The target, a bacterial DUF4303 domain-containing protein: MLRRCSLETEAVASLLMEVQPALTSAVSTGAREHVARLQAQGIEFYGYALLPGEPFNIGNLVAVTNSEADIQVPPGDEEYFEYRFAVDEWAHWWHDELSAANALLAEANERFASLHTRNPDGFEMDEVEVAYSEGLLEAVVSGLYAAKTSGTFGDKEPFLVVWMSDSDAAIITESVSRLNLPAIADEFIAAF

The starting design, a 63-residue minibinder: SKELREKLKEVMEALRRFLKSKYGRYVSVYDATDEDLEEFRRLYIEEFGEDVDRVIRRIKKAR

Co-folded model of the target and the binder:
Amino acid sequence: MLRRCSLETEAVASLLMEVQPALTSAVSTGAREHVARLQAQGIEFYGYALLPGEPFNIGNLVAVTNSEADIQVPPGDEEYFEYRFAVDEWAHWWHDELSAANALLAEANERFASLHTRNPDGFEMDEVEVAYSEGLLEAVVSGLYAAKTSGTFGDKEPFLVVWMSDSDAAIITESVSRLNLPAIADEFIAAF
Amino acid sequence: SKELREKLKEVMEALRRFLKSKYGRYVSVYDATDEDLEEFRRLYIEEFGEDVDRVIRRIKKAR
Repeated sequence: MLRRCSLETEAVASLLMEVQPALTSAVSTGAREHVARLQAQGIEFYGYALLPGEPFNIGNLVAVTNSEADIQVPPGDEEYFEYRFAVDEWAHWWHDELSAANALLAEANERFASLHTRNPDGFEMDEVEVAYSEGLLEAVVSGLYAAKTSGTFGDKEPFLVVWMSDSDAAIITESVSRLNLPAIADEFIAAF
Repeated sequence: SKELREKLKEVMEALRRFLKSKYGRYVSVYDATDEDLEEFRRLYIEEFGEDVDRVIRRIKKAR
């Protein structure tokens, strides 16, 4: 048992070492190209999010944007920050913009499934599953960060987040802290 | 609101349990078929008397 867990941990770490750089690059390139297309079409946004699915099944990255005009209530309304920051309420969902990243995730998930058998009776991830999930999410956040630092968003400072629907996932707050100016991150944290 | 977010998390967790029970393994909510989602809606209404259309719409947007 202990030797088998150690071998799985090493194999998953090796998989992540291989996948993370490629995934980071694919997310960065996909986000940059997507934003360039939105800008060419004159589509404005104050928020840009990537949704990587669920912690136990990272994949099918969707890009989501929102604009000031999409917020249905005025500033000062008690629901204003819900519409501003809860990506689930955002207006524009872009499905085919991260295809290269999604292909890498699908391949990684197949390899992970060959290395690790999930507990069929549990809803909680074990130590190996957590390491895998966090490793993939780190690459997704790093890819969006790389897009930002390469000038994708120009002089604008949109709200950036890696979001999981209807979840308390730590990656939401962690990504907000990494991806945004402190004032924007503080506003999000105060509201959420 | 916090109350709404907590309710929606509860519904999402129920959907995950439904899918796991149906398929005998973890299945992403984003891989659920329209038929799966409609069956879940009907069962949730039968059990709790609540329509979960908001969660279903959110999943369909993300697919």

The site is rich in acidic side chains. The binder's helix 1 meets target Glu54, Glu82, Asp166 and Asp168, while helix 3 reaches target Asp88 and Glu89 and ends beside Trp93 and His95. A binder loop lies along target Glu54, Phe56 and Phe123.

All the structures and binding outcomes here are computed, and none is measured. Each variant is built on the best design so far, called the template, and compared with it.

## Variant 1: Both ends of the binder

Against the template, the Arg5Tyr, Lys9Asn and Ala62Ser variant loses heavily on predicted affinity. In helix 1, Arg5 and Lys9 form salt bridges with target Glu82 and Asp168, while Ala62 in helix 3 rests on target Trp93. The variant has no reliable pose, so lost charge pairing is only a possible cause.

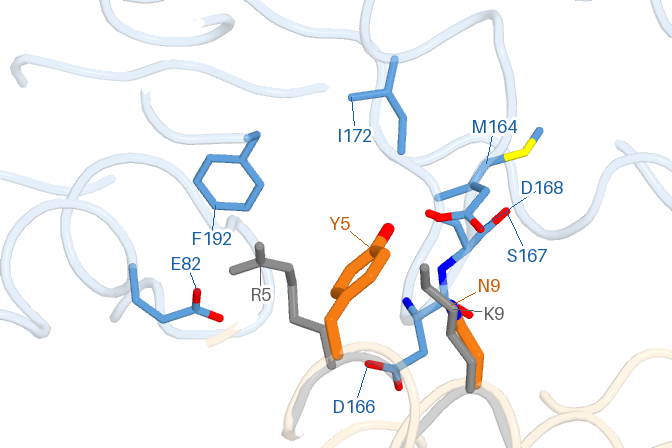
Arg5Tyr and Lys9Asn overlaid on the template's pose near target Glu82, Asp168 and Phe192, with old side chains gray, new ones orange and target residues blue. The close-ups each come from a single predicted structure, whose polar contacts are dashed; the discussion ignores those that don't recur across predictions.

## Variant 2: Lysines in helix 1

Arg5Lys and Arg16Lys together are predicted to make the design bind worse. The template's arginines pair with target Glu82 and Glu54 and lie against target Phe192 and Phe56. Lysine keeps the charge, so arginine's reach or flat tip may matter, but the new pose is too uncertain to tell.

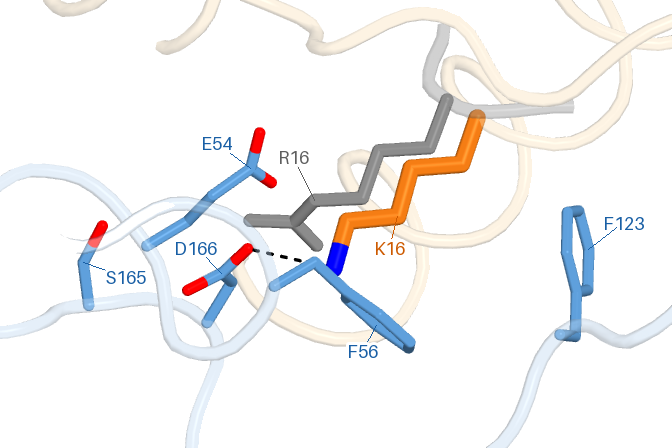
Arg16Lys near target Glu54, Phe56 and Phe123.

## Variant 3: Arginine at position 61

Consider Lys61Arg: predicted affinity is about level with the template's. Near the end of helix 3, this residue trades a hydrogen bond to the backbone of target Asp88 for one to that of Trp90. Its contacts with target Trp93 and His95 persist, suggesting an even exchange. The edit is not kept.

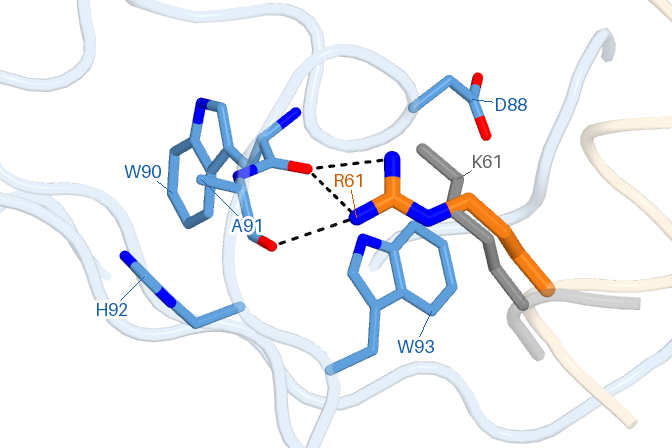
Lys61Arg beside target Asp88, Trp90 and Trp93.

## Variant 4: Isoleucine in helix 1

With Arg17Ile, the template's computed affinity is essentially retained. Arg17 lies against target Phe123, which the shorter isoleucine only grazes. Binder Tyr26 also loses two hydrogen bonds to the target backbone, but binder Arg16 gains contact with Phe123, perhaps compensating. The template is unchanged.

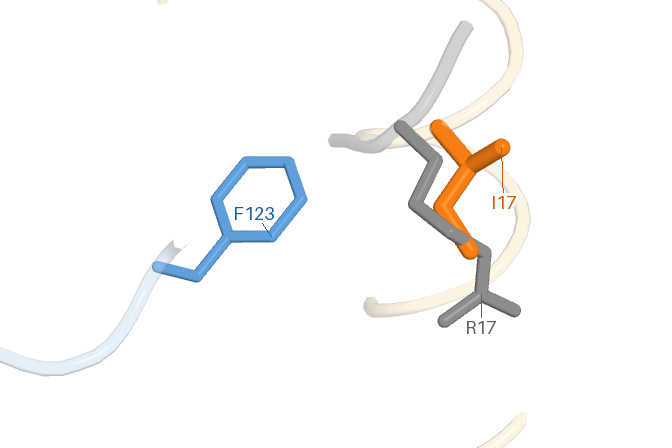
Arg17Ile next to target Phe123.

## Variant 5: Helix 1 and the loop

The modelled effect of Lys9Leu, Ser28Thr and Asp31Leu on binding is a large reduction. In the template, Lys9 pairs with target Asp168, loop residue Ser28 hydrogen-bonds to target Glu54, and Asp31 sits at the interface's edge. Leucines may suit this polar surface poorly, though there is no dependable pose to check.

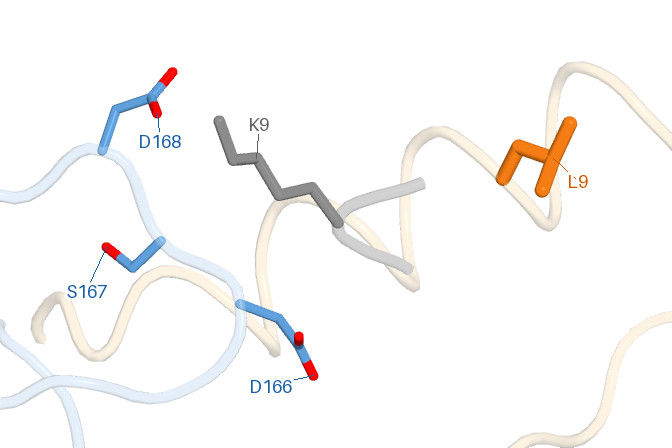
Lys9Leu overlaid on the template's pose beside target Asp166, Ser167 and Asp168.

## Variant 6: Positions 9 and 12

Against the template, the Lys9Gln and Met12Arg variant wins by a wide margin on predicted affinity. Where Met12 simply rests against target Asp166, Arg12 adds a salt bridge to it and a hydrogen bond to the backbone of target Ser165. One turn away in helix 1, Gln9 replaces the salt bridge to target Asp168 with a hydrogen bond.

Giving Asp166 another charged partner is a plausible source of the gain, although neither edit is tested alone. Both enter the template.

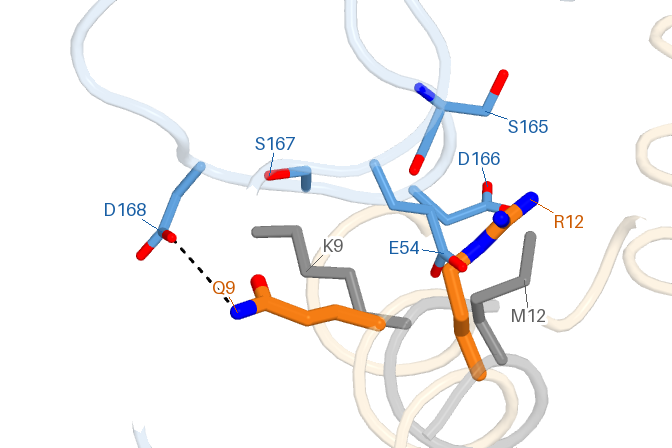
Lys9Gln and Met12Arg facing target Ser165, Asp166 and Asp168.

## Variant 7: The loop and helix 3

Val29Lys, Asp31Leu and Ala62Lys are predicted to make the design bind far worse. Lys29 turns a packing contact with target Glu54 into a salt bridge, Leu31 stays peripheral, and Lys62 reaches further than alanine to meet target Leu51. However, binder Leu8 and Arg12 lose their hold on target Asp166, which may outweigh these additions.

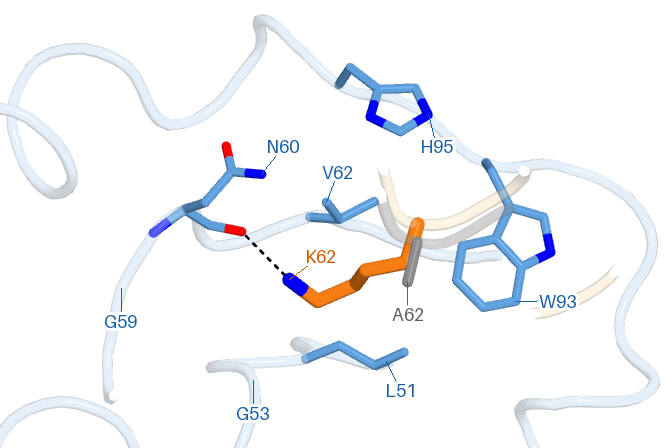
Ala62Lys among target Leu51, Asn60, Val62 and Trp93.

## Variant 8: Three larger side chains

Consider Arg17Phe, Val55His and Ala62Ile: expected affinity falls far below the template's. In helix 3, His55 gains a hydrogen bond to target Asp166, and Ile62 settles against target Leu51 and Trp93. Meanwhile, Phe17 hardly reaches target Phe123, and binder Arg12 no longer packs against Asp166. Histidine may crowd that aspartate, but the three effects cannot be separated.

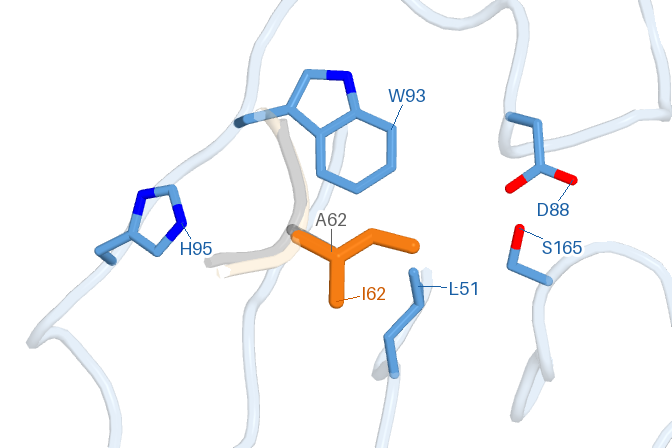
Ala62Ile near target Leu51, Trp93 and His95.

## Variant 9: Positions 8 and 12

With Leu8Phe and Arg12Ala, computed affinity is greatly diminished. Both template residues press on target Asp166 from helix 1. Alanine cannot supply the salt bridge, and phenylalanine may be too bulky, though the variant cannot be placed reliably enough to confirm either explanation.

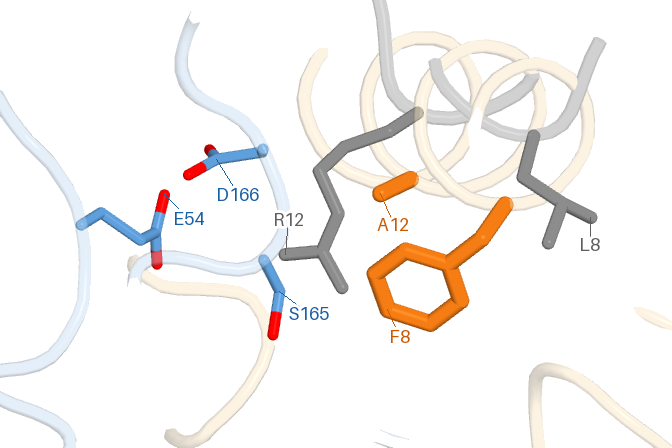
Leu8Phe and Arg12Ala near target Glu54, Ser165 and Asp166.

## Variant 10: Polar residues in helix 3

The predicted effect of Arg58Gln and Ala62Ser on binding is a reduction. Arg58 forms salt bridges with target Asp88, Glu89 and Asp166, whereas neutral glutamine just leans on Asp88 and hydrogen-bonds to Glu89. Binder Arg12 also loses its salt bridge. Ser62 makes the same faint contacts as alanine, leaving the lost charge as the likelier cause.

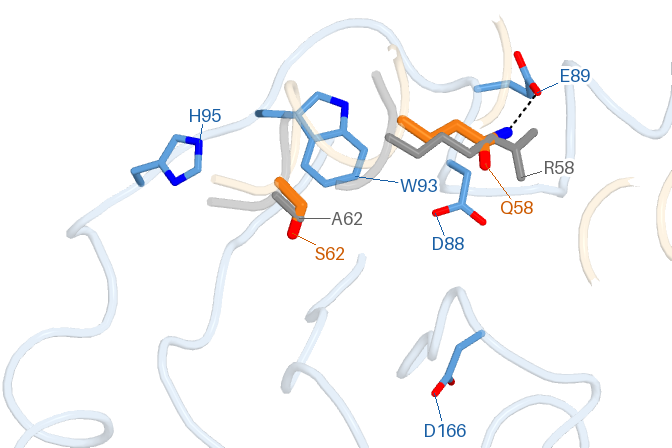
Arg58Gln and Ala62Ser with target Asp88, Glu89, Trp93 and Asp166.

## Variant 11: Alanine in the loop

Against the template, the Tyr26Ala variant roughly ties on predicted affinity. Tyrosine lies against target Phe56 and Arg118. Alanine instead nestles by target Gly122 and Phe123, with a backbone hydrogen bond to target Pro120. The loop seems able to find an alternative fit, but the template keeps Tyr26.

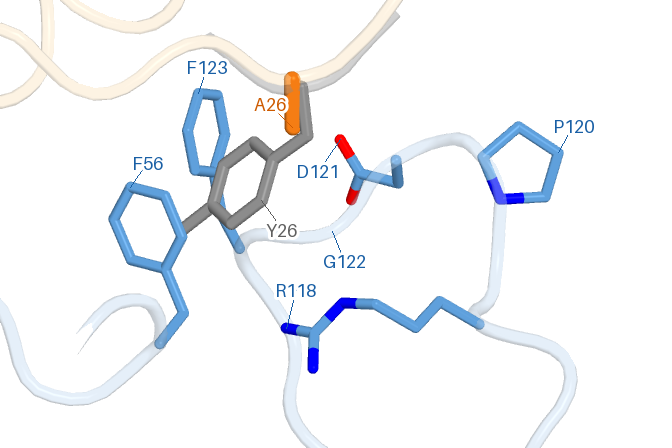
Tyr26Ala amid target Phe56, Arg118, Pro120 and Phe123.

## Variant 12: Glycine at position 62

Ala62Gly is predicted to make the design bind worse. Both residues only brush target Val62, Trp93 and His95, so the contacts do not explain the drop. Glycine's flexibility may loosen the end of helix 3.

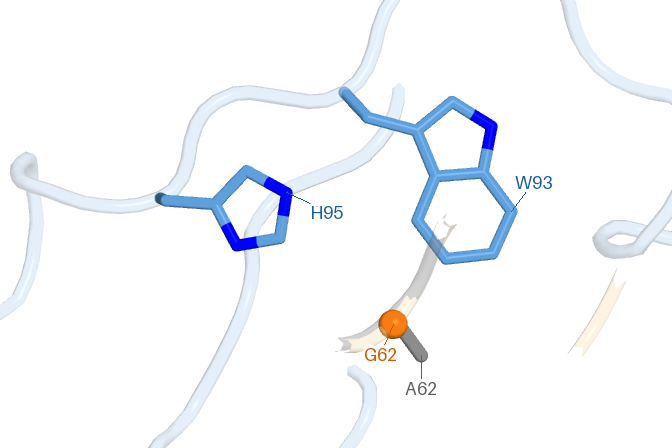
Ala62Gly beside target Trp93 and His95.

## Variant 13: Tyrosine at position 62

Consider Ala62Tyr: predicted affinity rises above the template's. Where alanine scarcely reaches the surface, tyrosine fits against target Leu51, Gly53, Asn60 and Val62. It hydrogen-bonds to the backbones of Gly53 and Asn60, and its own backbone bonds to target His95.

A ring with a polar tip appears to suit this mix of greasy side chains and exposed backbone. As the only edit, Ala62Tyr earns the credit, and it joins the template.

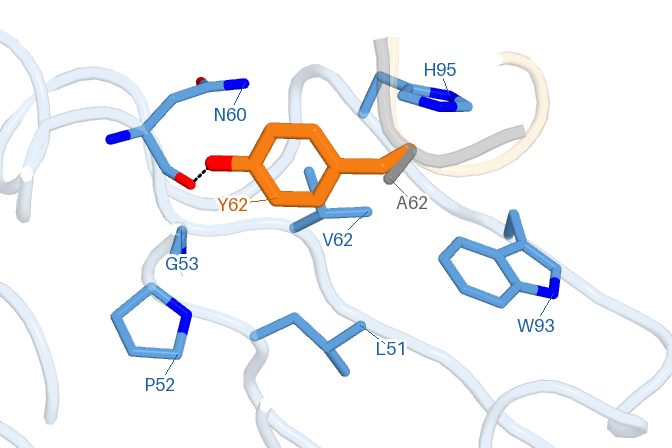
Ala62Tyr among target Leu51, Gly53, Asn60, Val62 and His95.

## Variant 14: The amino terminus

With Ser1Asp and Leu4Phe, modelled affinity is sharply diminished. The backbone of Ser1 hydrogen-bonds to target Glu82, which Leu4 only skims. Aspartate could repel that glutamate, and the larger ring could get in the way, but no trustworthy pose emerges.

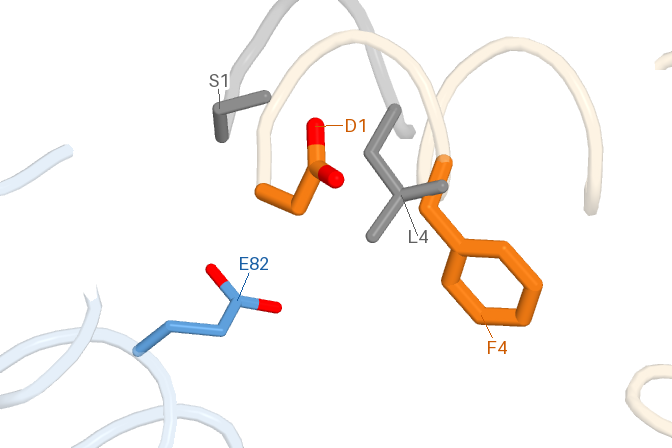
Ser1Asp and Leu4Phe near target Glu82.

## Variant 15: An edit in each helix

The predicted effect of Lys20Leu, Arg42Glu and Lys61Arg on binding is an improvement. In helix 1, Leu20 gives up lysine's salt bridge to target Asp121 but stays against target Phe123, a natural partner for a nonpolar side chain. Position 42, in helix 2, has no steady target contact before or after. Arg61 hydrogen-bonds to the target backbone at Trp90 and Ala91, where lysine uses Asp88 and Trp90.

Lys61Arg alone is neutral on an earlier template, and the source of this gain is unresolved. All three edits are carried forward.

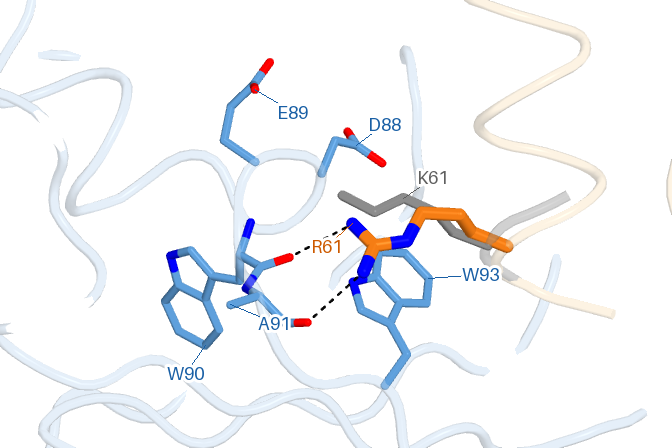
Lys61Arg alongside target Asp88, Trp90, Ala91 and Trp93.

## Variant 16: Positions 5 and 12

Against the template, the Arg5Met and Arg12Lys variant loses badly on predicted affinity. Arg5 touches target Asp166, Ser167 and Phe192, of which methionine keeps only Ser167. Lys12 lacks arginine's salt bridge to Asp166 despite carrying the same charge. Side-chain geometry may therefore matter here, although either edit could drive the loss.

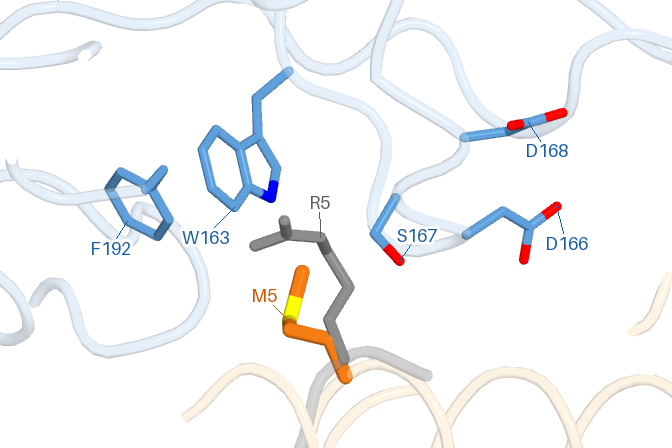
Arg5Met near target Asp166, Ser167 and Phe192.

## Variant 17: Positions 12 and 29

Arg12Trp and Val29Ile are expected to make the design bind far worse. Tryptophan still covers target Ser165 and Asp166 but cannot form the salt bridge, and binder Gln9 loses its packing on Asp166. Loop position 29 only grazes target Glu54 either way, so suspicion falls mainly on position 12.

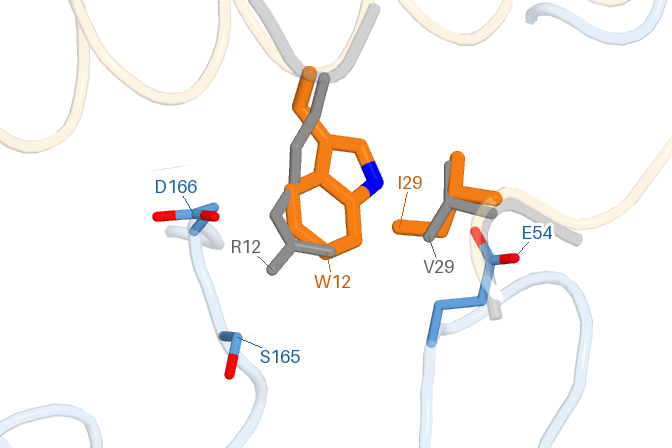
Arg12Trp and Val29Ile with target Glu54, Ser165 and Asp166.

## Variant 18: Helix 1 and the carboxyl terminus

Consider Gln9Phe, Tyr62Gly and Arg63Gln: predicted affinity drops steeply from the template's. Phe9 loses glutamine's close fit against target Asp166 and Ser167. Gly62 gives up the tyrosine's packing and hydrogen bonds, and Gln63 lacks Arg63's backbone bond to target His95. Losses at both ends probably contribute, and the template stands.

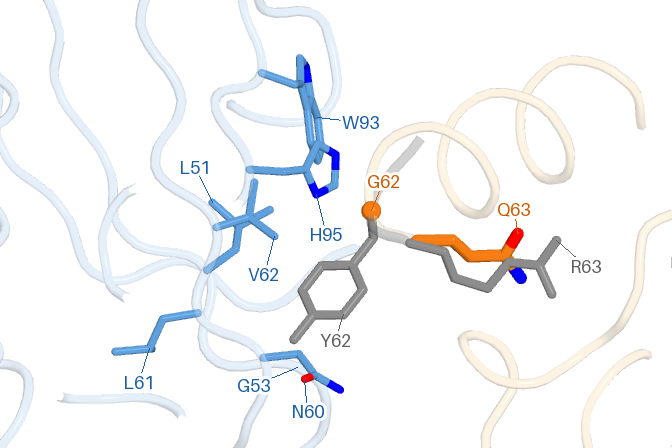
Tyr62Gly and Arg63Gln near target Leu51, Gly53, Asn60 and His95.

## What this target wants

The best design is variant 15, which carries Lys9Gln, Met12Arg, Lys20Leu, Arg42Glu, Lys61Arg and Ala62Tyr and is predicted to bind far better than the start.

Its sequence: SKELREKLQEVREALRRFLLSKYGRYVSVYDATDEDLEEFRELYIEEFGEDVDRVIRRIKRYR

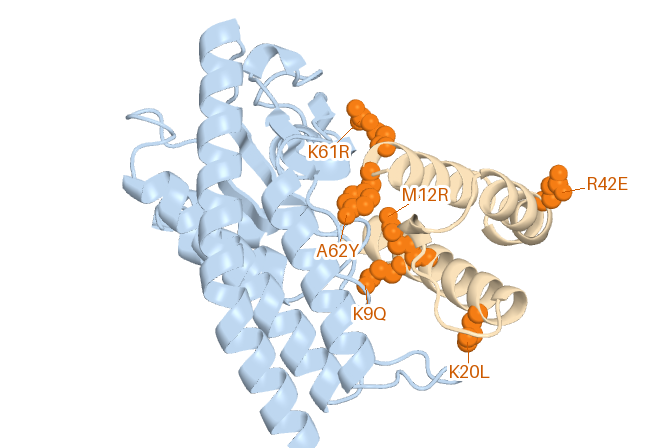
The final complex, with the target pale blue, the binder pale orange and side chains that differ from the start shown as orange spheres.

The predictions favor arginines aimed at the target's acidic center: binder Arg12 at Asp166, and binder Arg58 across Asp88, Glu89 and Asp166. Binder Arg5, Leu8 and Gln9 pack around that same Asp166, while Arg16 and Ser28 give target Glu54 charged and polar partners. These preferences are inferred from combined edits.

The clearest single preference is tyrosine at binder position 62, which both packs and hydrogen-bonds in the patch around target Leu51, Gly53 and Asn60. Other binder positions look more forgiving: 17 accepts isoleucine, 26 accepts alanine, and 61 takes lysine or arginine.

The predictions disfavor glycine at binder position 62 and combinations that replace Arg5, Arg12 or Arg58, even those using lysine at 5 or 12. They also argue against adding contacts elsewhere at the cost of loosening the grip on target Asp166.